Biochemist: What is the target, and which part of it are we looking at?

Structural biologist: It is a DUF1425 domain-containing protein from Rhodospirillales, possibly just one domain of it. The modelled site consists mostly of proline-rich loops, with a few hydrophobic residues from strands.

Biochemist: The target sequence is: MIAIGLGLGLTACAPVPPPPAPPPTDPRVFILPDVPITADAPAVSTQAGLLRVTVRLVNRTPMDIPVVATTDWADAQGRPIRSTVSAPRRLTVPRFGDAVVDSVAPRATAAAFRVRVEFDPAAP

The binder is a nanobody, which starts as: QVQLQESGGGLVQAGGSLRLSCAASGNISSNMPMGWYRQAPGKEREFVAGIHGSRTFYADSVKGRFTISRDNAKNTVYLQMNSLKPEDTAVYYCAALDLSQAKYYWGQGTQVTVSS

Computed backbone of the complex, before any changes:
């Protein structure tokens, strides 16, 4: 179960160089301070006239990191868009790997978003 | 640039206890994941325990026997090792991960030898 070595590729325990530094954090993705992962800049597109946001979460630790990702949407005036379809996503970011959060806006009036990532409180 | 210095290793009988310390200096953040790895002769380095923020993580082989903790005022991480077994014999390395740089820093290691 224990990750041996220092990263993907697992050439001997020490000599694999780490991947390049991630880009600066995007303010539209907020990873709570106790979550030891990073995020790439969100990819924004449209799906059937609705905003679609894709966020890649990267885990460079030897531990699987279970998280809950919540996407909040707002209209062009910054007013929150409430919807039951914006349910939190539960996922595990695998050790030395990545996972993707994919969210579609609940309404065509959505113009802004914020993704919040925290440890999954229900995980073992 | 982060520098890590382990201490507290030594020879101990099976069933005994040791506490390892890892003093960190340089550009240290309390947000930096830190932890302990170990390497027995002829084996690959393996994860033992980690700490990030208030969360702690353990390899299955040490759960219930080892406890990791951090003193942020001293920039020091501790590994309390209880109920030691001969199979815990290894060089123990402190490690820190700079999330923003995706870079691991390593200490020089401290020897732990558990005699039966």

How are the candidates judged?

Structural biologist: Every effect comes from comparing predicted interfaces, so structures and outcomes alike are computed, not measured.

Biochemist: Then what does Tyr104Asp do in the binder's CDR3?

Structural biologist: It ranks lower than the starting design. An aromatic ring gives way to a short acid, but neither version is placed reliably on the target, so contacts cannot explain the result.

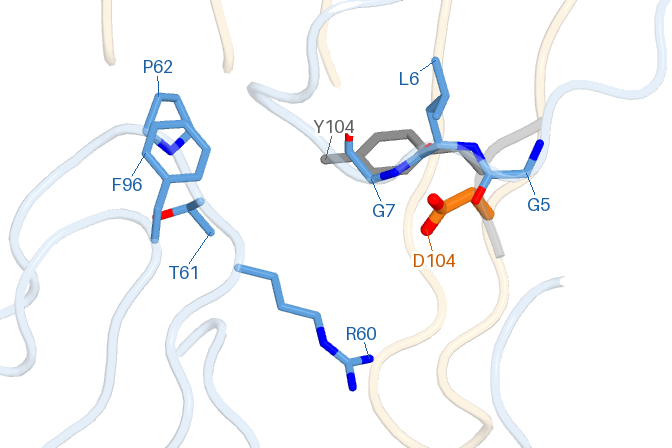
Tyr104Asp, with the old side chain in gray, the new one in orange, and target residues including Arg60, Thr61, Pro62 and Phe96 in blue. Only one of the repeated predictions is pictured each time, with dashes for its possible hydrogen bonds; the description keeps to bonds found in a majority of the models.

Biochemist: And Ala102Thr, in the same loop?

Structural biologist: That is a predicted loss against the start. Threonine adds a branch and a hydroxyl, but what they would touch is uncertain.

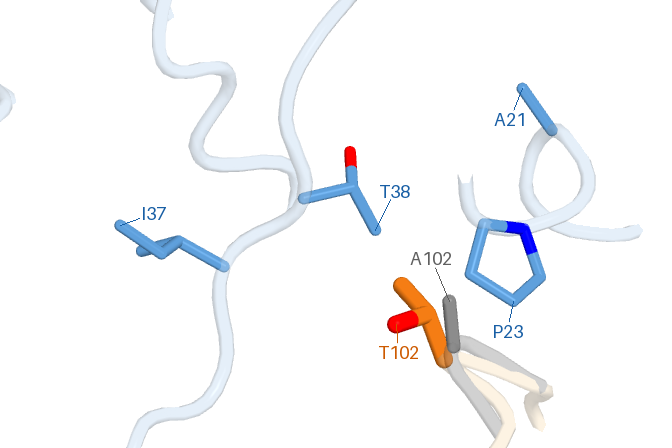
Ala102Thr with target Ala21, Pro23, Ile37 and Thr38, the old binder overlaid on the new pose.

Biochemist: What about Leu97Tyr, also in CDR3?

Structural biologist: The calculation disfavors it. The side chain becomes larger and aromatic, and the binder still has no dependable placement.

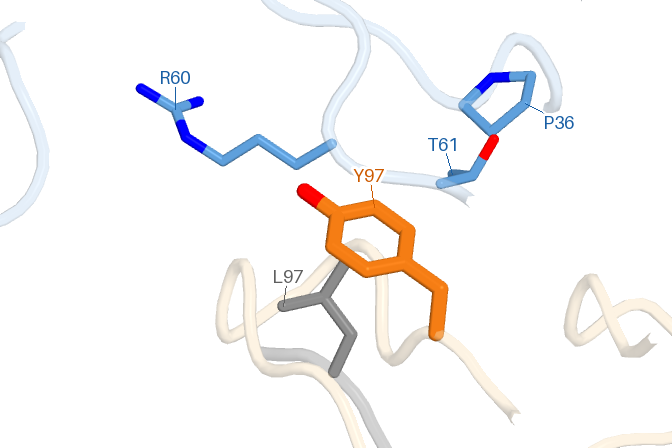
Leu97Tyr with target Pro36, Arg60 and Thr61.

Biochemist: How does nearby Leu99Asp fare?

Structural biologist: It ranks below the start. Trading a hydrophobic side chain for a charge may remove useful packing surface, though the structures are too uncertain to show it.

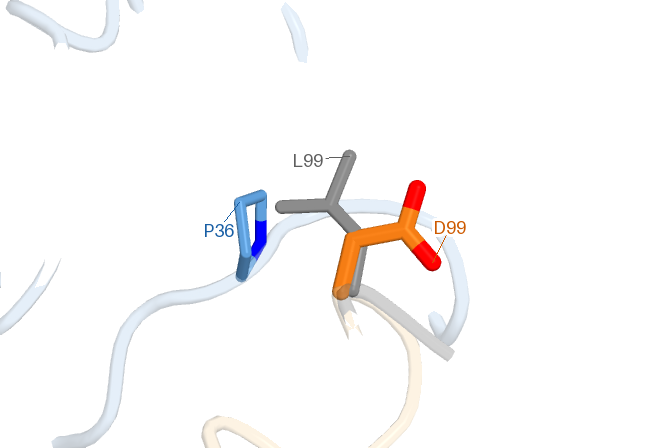
Leu99Asp with target Pro36, the old binder overlaid on the new pose.

Biochemist: And Asn31Glu, in CDR1?

Structural biologist: It is also a predicted loss. A neutral amide becomes a longer acid, with no trustworthy contacts to interpret.

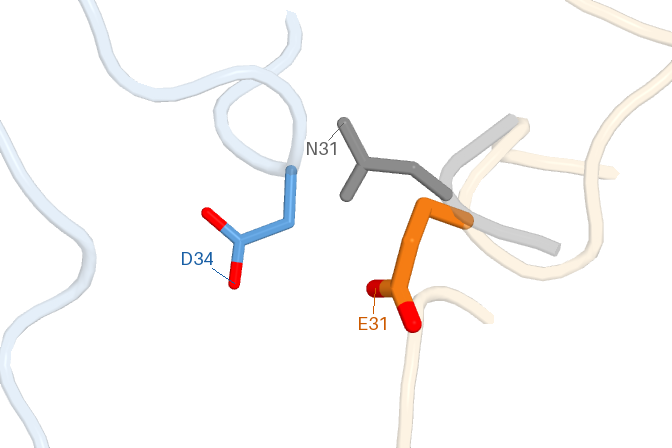
Asn31Glu with target Asp34, the old binder overlaid on the new pose.

Biochemist: What happens with Phe57Glu, in CDR2?

Structural biologist: It is disfavored relative to the start. Losing the nonpolar ring could matter, but the binder's position remains unresolved.

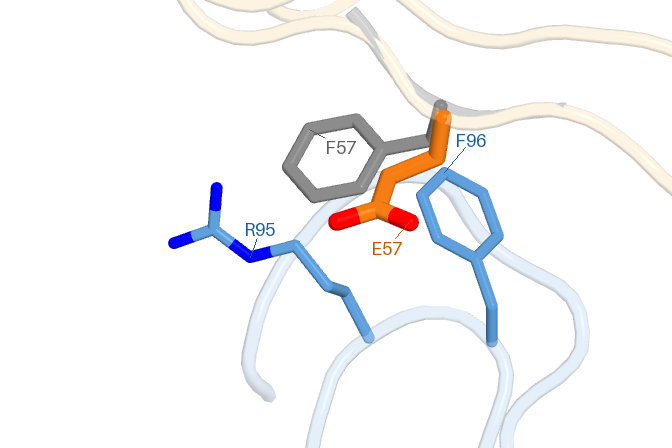
Phe57Glu with target Arg95 and Phe96, the old binder overlaid on the new pose.

Biochemist: Back in CDR3, what about Tyr104Gln?

Structural biologist: It ranks lower, again without a reliable placement. Since both an acid and a neutral amide fall short of tyrosine, I suspect the missing ring matters more than charge.

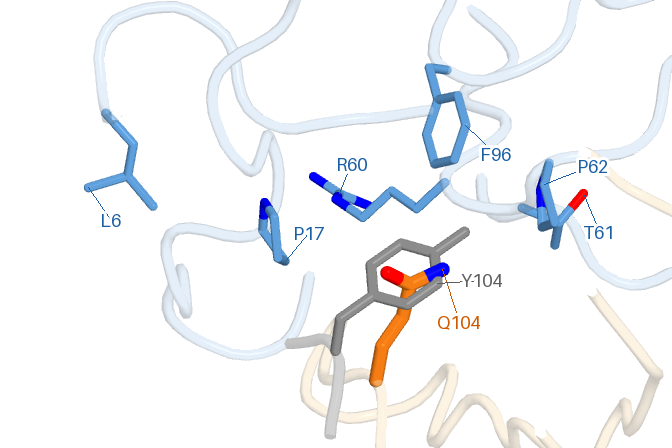
Tyr104Gln with target residues including Arg60, Thr61, Pro62 and Phe96.

Biochemist: And Arg55Ala, in CDR2?

Structural biologist: The calculation disfavors it, so the starting design remains the current lead. A long, positive side chain shrinks to a methyl group, but neither complex is clear enough to identify a lost partner.

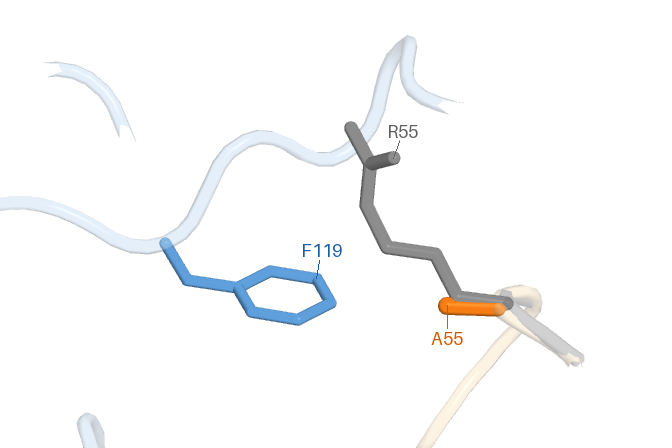
Arg55Ala with target Phe119, the old binder overlaid on the new pose.

Biochemist: What does Gln101Thr do in CDR3?

Structural biologist: It is a predicted gain and becomes the current lead. The binder can now be placed on the target, although its Thr101 only grazes target Pro22. That hardly explains the gain; perhaps the shorter, branched side chain helps set the loop's shape.

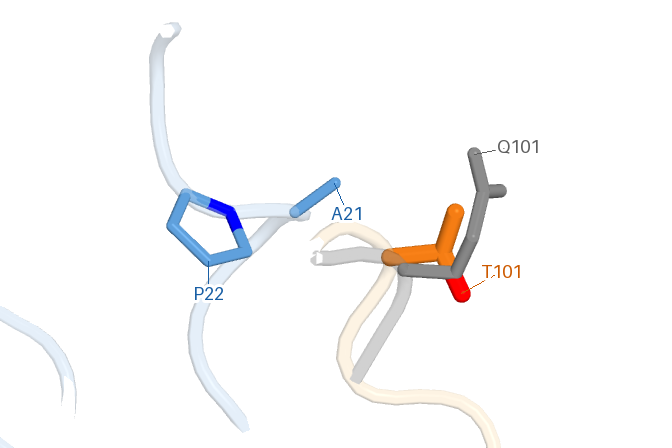
Gln101Thr with target Ala21 and Pro22.

Biochemist: On that background, how does Pro33Phe in the binder's CDR1 fare?

Structural biologist: It ranks higher and is carried forward. The proline rests against target Pro36, while phenylalanine keeps that contact and also reaches target Thr61 and Pro62. Elsewhere, binder Phe57 now meets target Pro36, and binder Leu97 meets target Thr61. The ring plausibly bridges the two target loops, whose prolines offer good surfaces for aromatic packing.

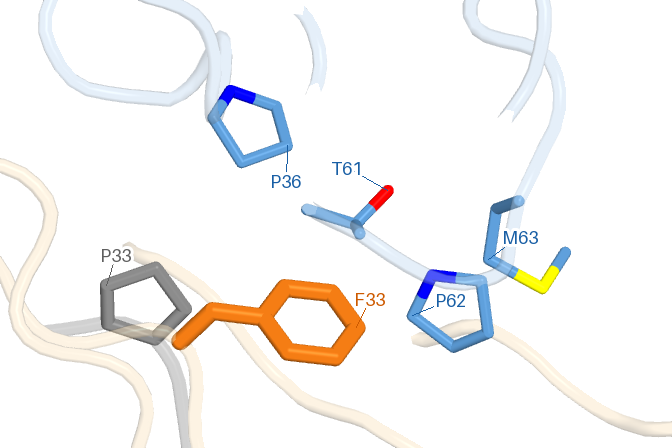
Binder Pro33Phe with target Pro36, Thr61, Pro62 and Met63.

Biochemist: And His52Tyr, in CDR2?

Structural biologist: The calculation favors it, and it joins the current lead. Histidine lies against target Asp34, Val35 and Pro36 and forms a hydrogen bond to the backbone of target Pro33. Tyrosine keeps the packing without that bond. The contacts alone do not explain the gain, though its ring may fit this stretch of loop better.

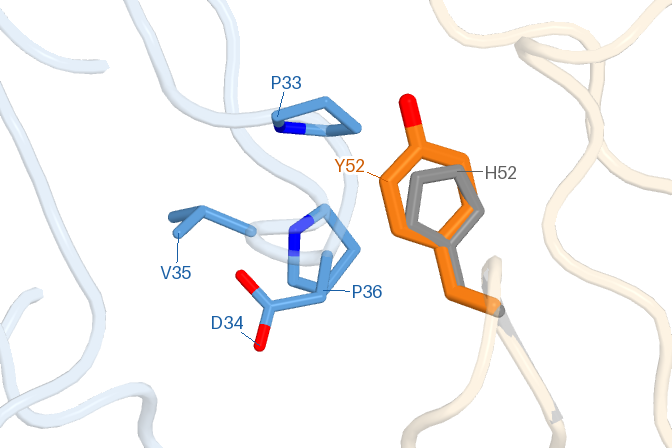
His52Tyr with target Pro33, Asp34, Val35 and Pro36.

Biochemist: What about Tyr52Arg at the same position?

Structural biologist: That is a large predicted loss. Arginine forms a salt bridge with target Asp34 but gives up target Val35 and Pro36, and the binder shifts. Binder Phe33, Tyr37 and Arg55 lose their packing against target Pro36, Pro62 and Asp34, respectively. The new charge pair apparently cannot make up for so much lost packing.

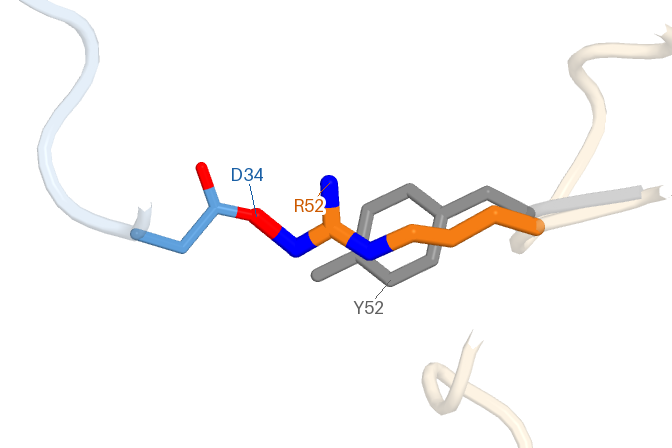
Tyr52Arg with target Asp34, the old binder overlaid on the new pose.

Biochemist: How does Lys103Gln, in CDR3, compare?

Structural biologist: It ranks about level with the current lead and is not kept. Neither side chain touches the target consistently, which probably explains why removing the charge matters little.

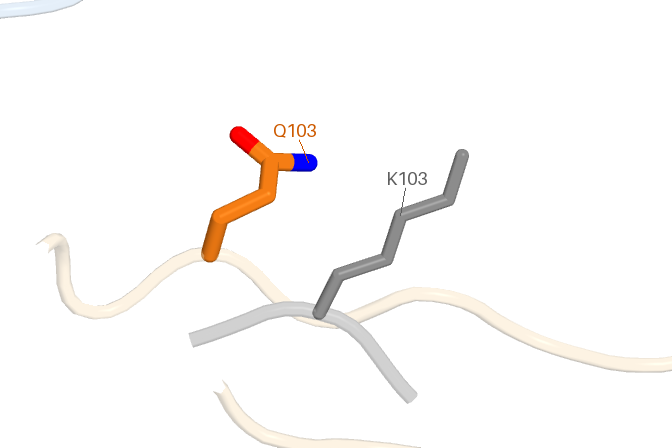
Lys103Gln, with no target residue near enough to draw.

Biochemist: And Arg55Val, in CDR2?

Structural biologist: It ranks lower. Valine still touches target Asp34 and Phe119 but cannot make arginine's salt bridge to that aspartate. Binder Ser54 gains hydrogen bonds to target Asp34, while binder Phe33 exchanges target Pro36 for Met63. Those additions seem not to repay the lost charge pair and proline contact.

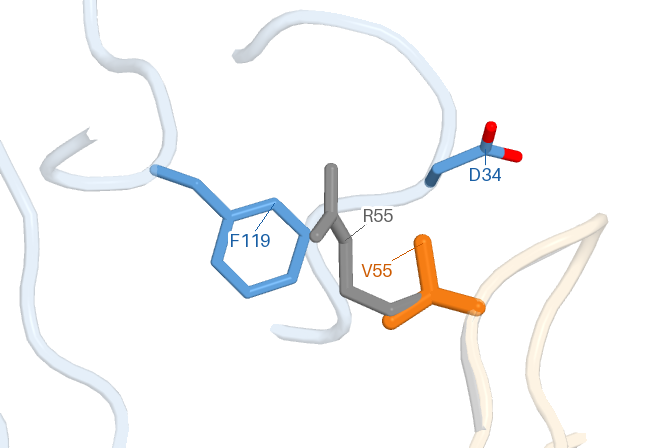
Arg55Val with target Asp34 and Phe119, the old binder overlaid on the new pose.

Biochemist: What does Ala102Phe do in CDR3?

Structural biologist: The calculation strongly disfavors it. Alanine sits against target Arg60, and phenylalanine adds target Pro22 and Pro23, so more contact does not mean a better candidate. Threonine also ranks lower here, on the starting background, which suggests that the position suits a small side chain.

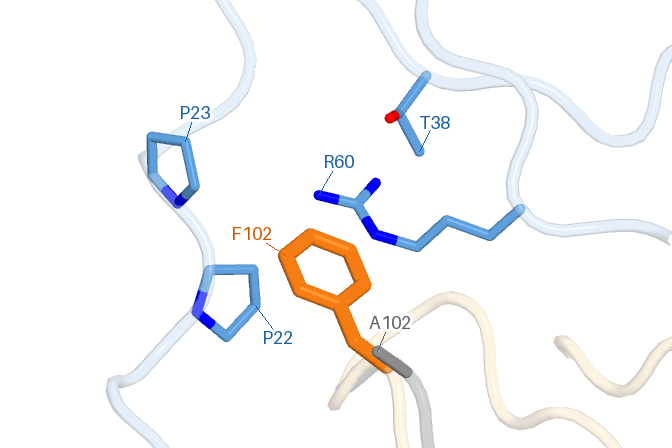
Ala102Phe with target Pro22, Pro23, Thr38 and Arg60.

Biochemist: What about Ser54Tyr, in CDR2?

Structural biologist: The ranking is essentially unchanged, and serine stays. It only brushes target Asp34, and tyrosine finds no lasting partner, so the added ring appears to go unused.

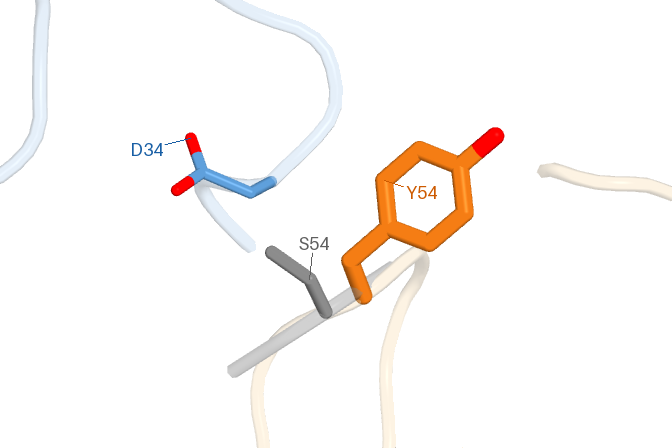
Ser54Tyr with target Asp34.

Biochemist: And Tyr52Trp, in the same loop?

Structural biologist: It is a predicted loss. Tryptophan retains the packing against target Asp34, Val35 and Pro36 and restores the hydrogen bond to the backbone of target Pro33. However, the binder shifts, its Phe33 leaving target Pro36 and its Arg55 no longer packing against target Asp34. The larger ring may gain its bond at its neighbors' expense.

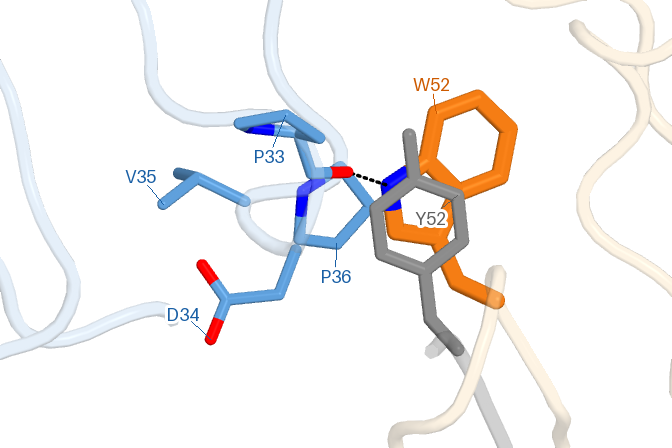
Tyr52Trp with target Pro33, Asp34, Val35 and Pro36.

Biochemist: Which candidate is best overall?

Structural biologist: The one combining Gln101Thr, Pro33Phe and His52Tyr. It ranks far higher than the start, with moderate confidence in its predicted interface. Its sequence is: QVQLQESGGGLVQAGGSLRLSCAASGNISSNMFMGWYRQAPGKEREFVAGIYGSRTFYADSVKGRFTISRDNAKNTVYLQMNSLKPEDTAVYYCAALDLSTAKYYWGQGTQVTVSS

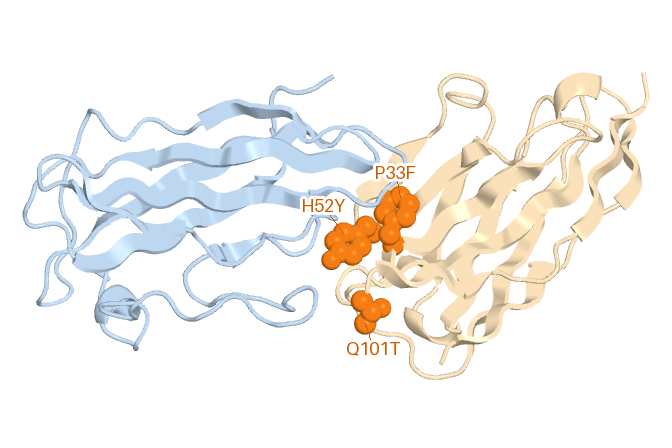
The whole final complex, with the target in pale blue, the binder in pale orange, and side chains that differ from the start as orange spheres.

Biochemist: So what does this target want from a binder?

Structural biologist: The predictions favor aromatic and aliphatic packing across the target loops around Pro36 and Pro62. Binder Phe33 spans both, and binder Tyr52 covers target Asp34 through Pro36. Binder Arg55 supplies a positive charge for target Asp34 while lying against target Phe119.

Around them, binder Phe57 meets a hydrophobic patch of target Pro36, Met63, Ile65 and Phe119. Binder Leu97 rests on target Arg60 and Thr61, and binder Leu99 on target Pro36. The nanobody's framework residues Tyr37 and Phe47 both touch target Pro62, though no mutation tests them.

In the binder, the calculation prefers threonine to glutamine at 101 and favors keeping Ala102 small and Tyr104 in place. It disfavors arginine or tryptophan at 52 and shortening Arg55. Acids at 31, 57 and 99 and tyrosine at 97 also rank lower, though those comparisons lack reliable structures. Overall, the predictions favor preserving the packing across both target loops over adding a hydrogen bond or salt bridge that disturbs it.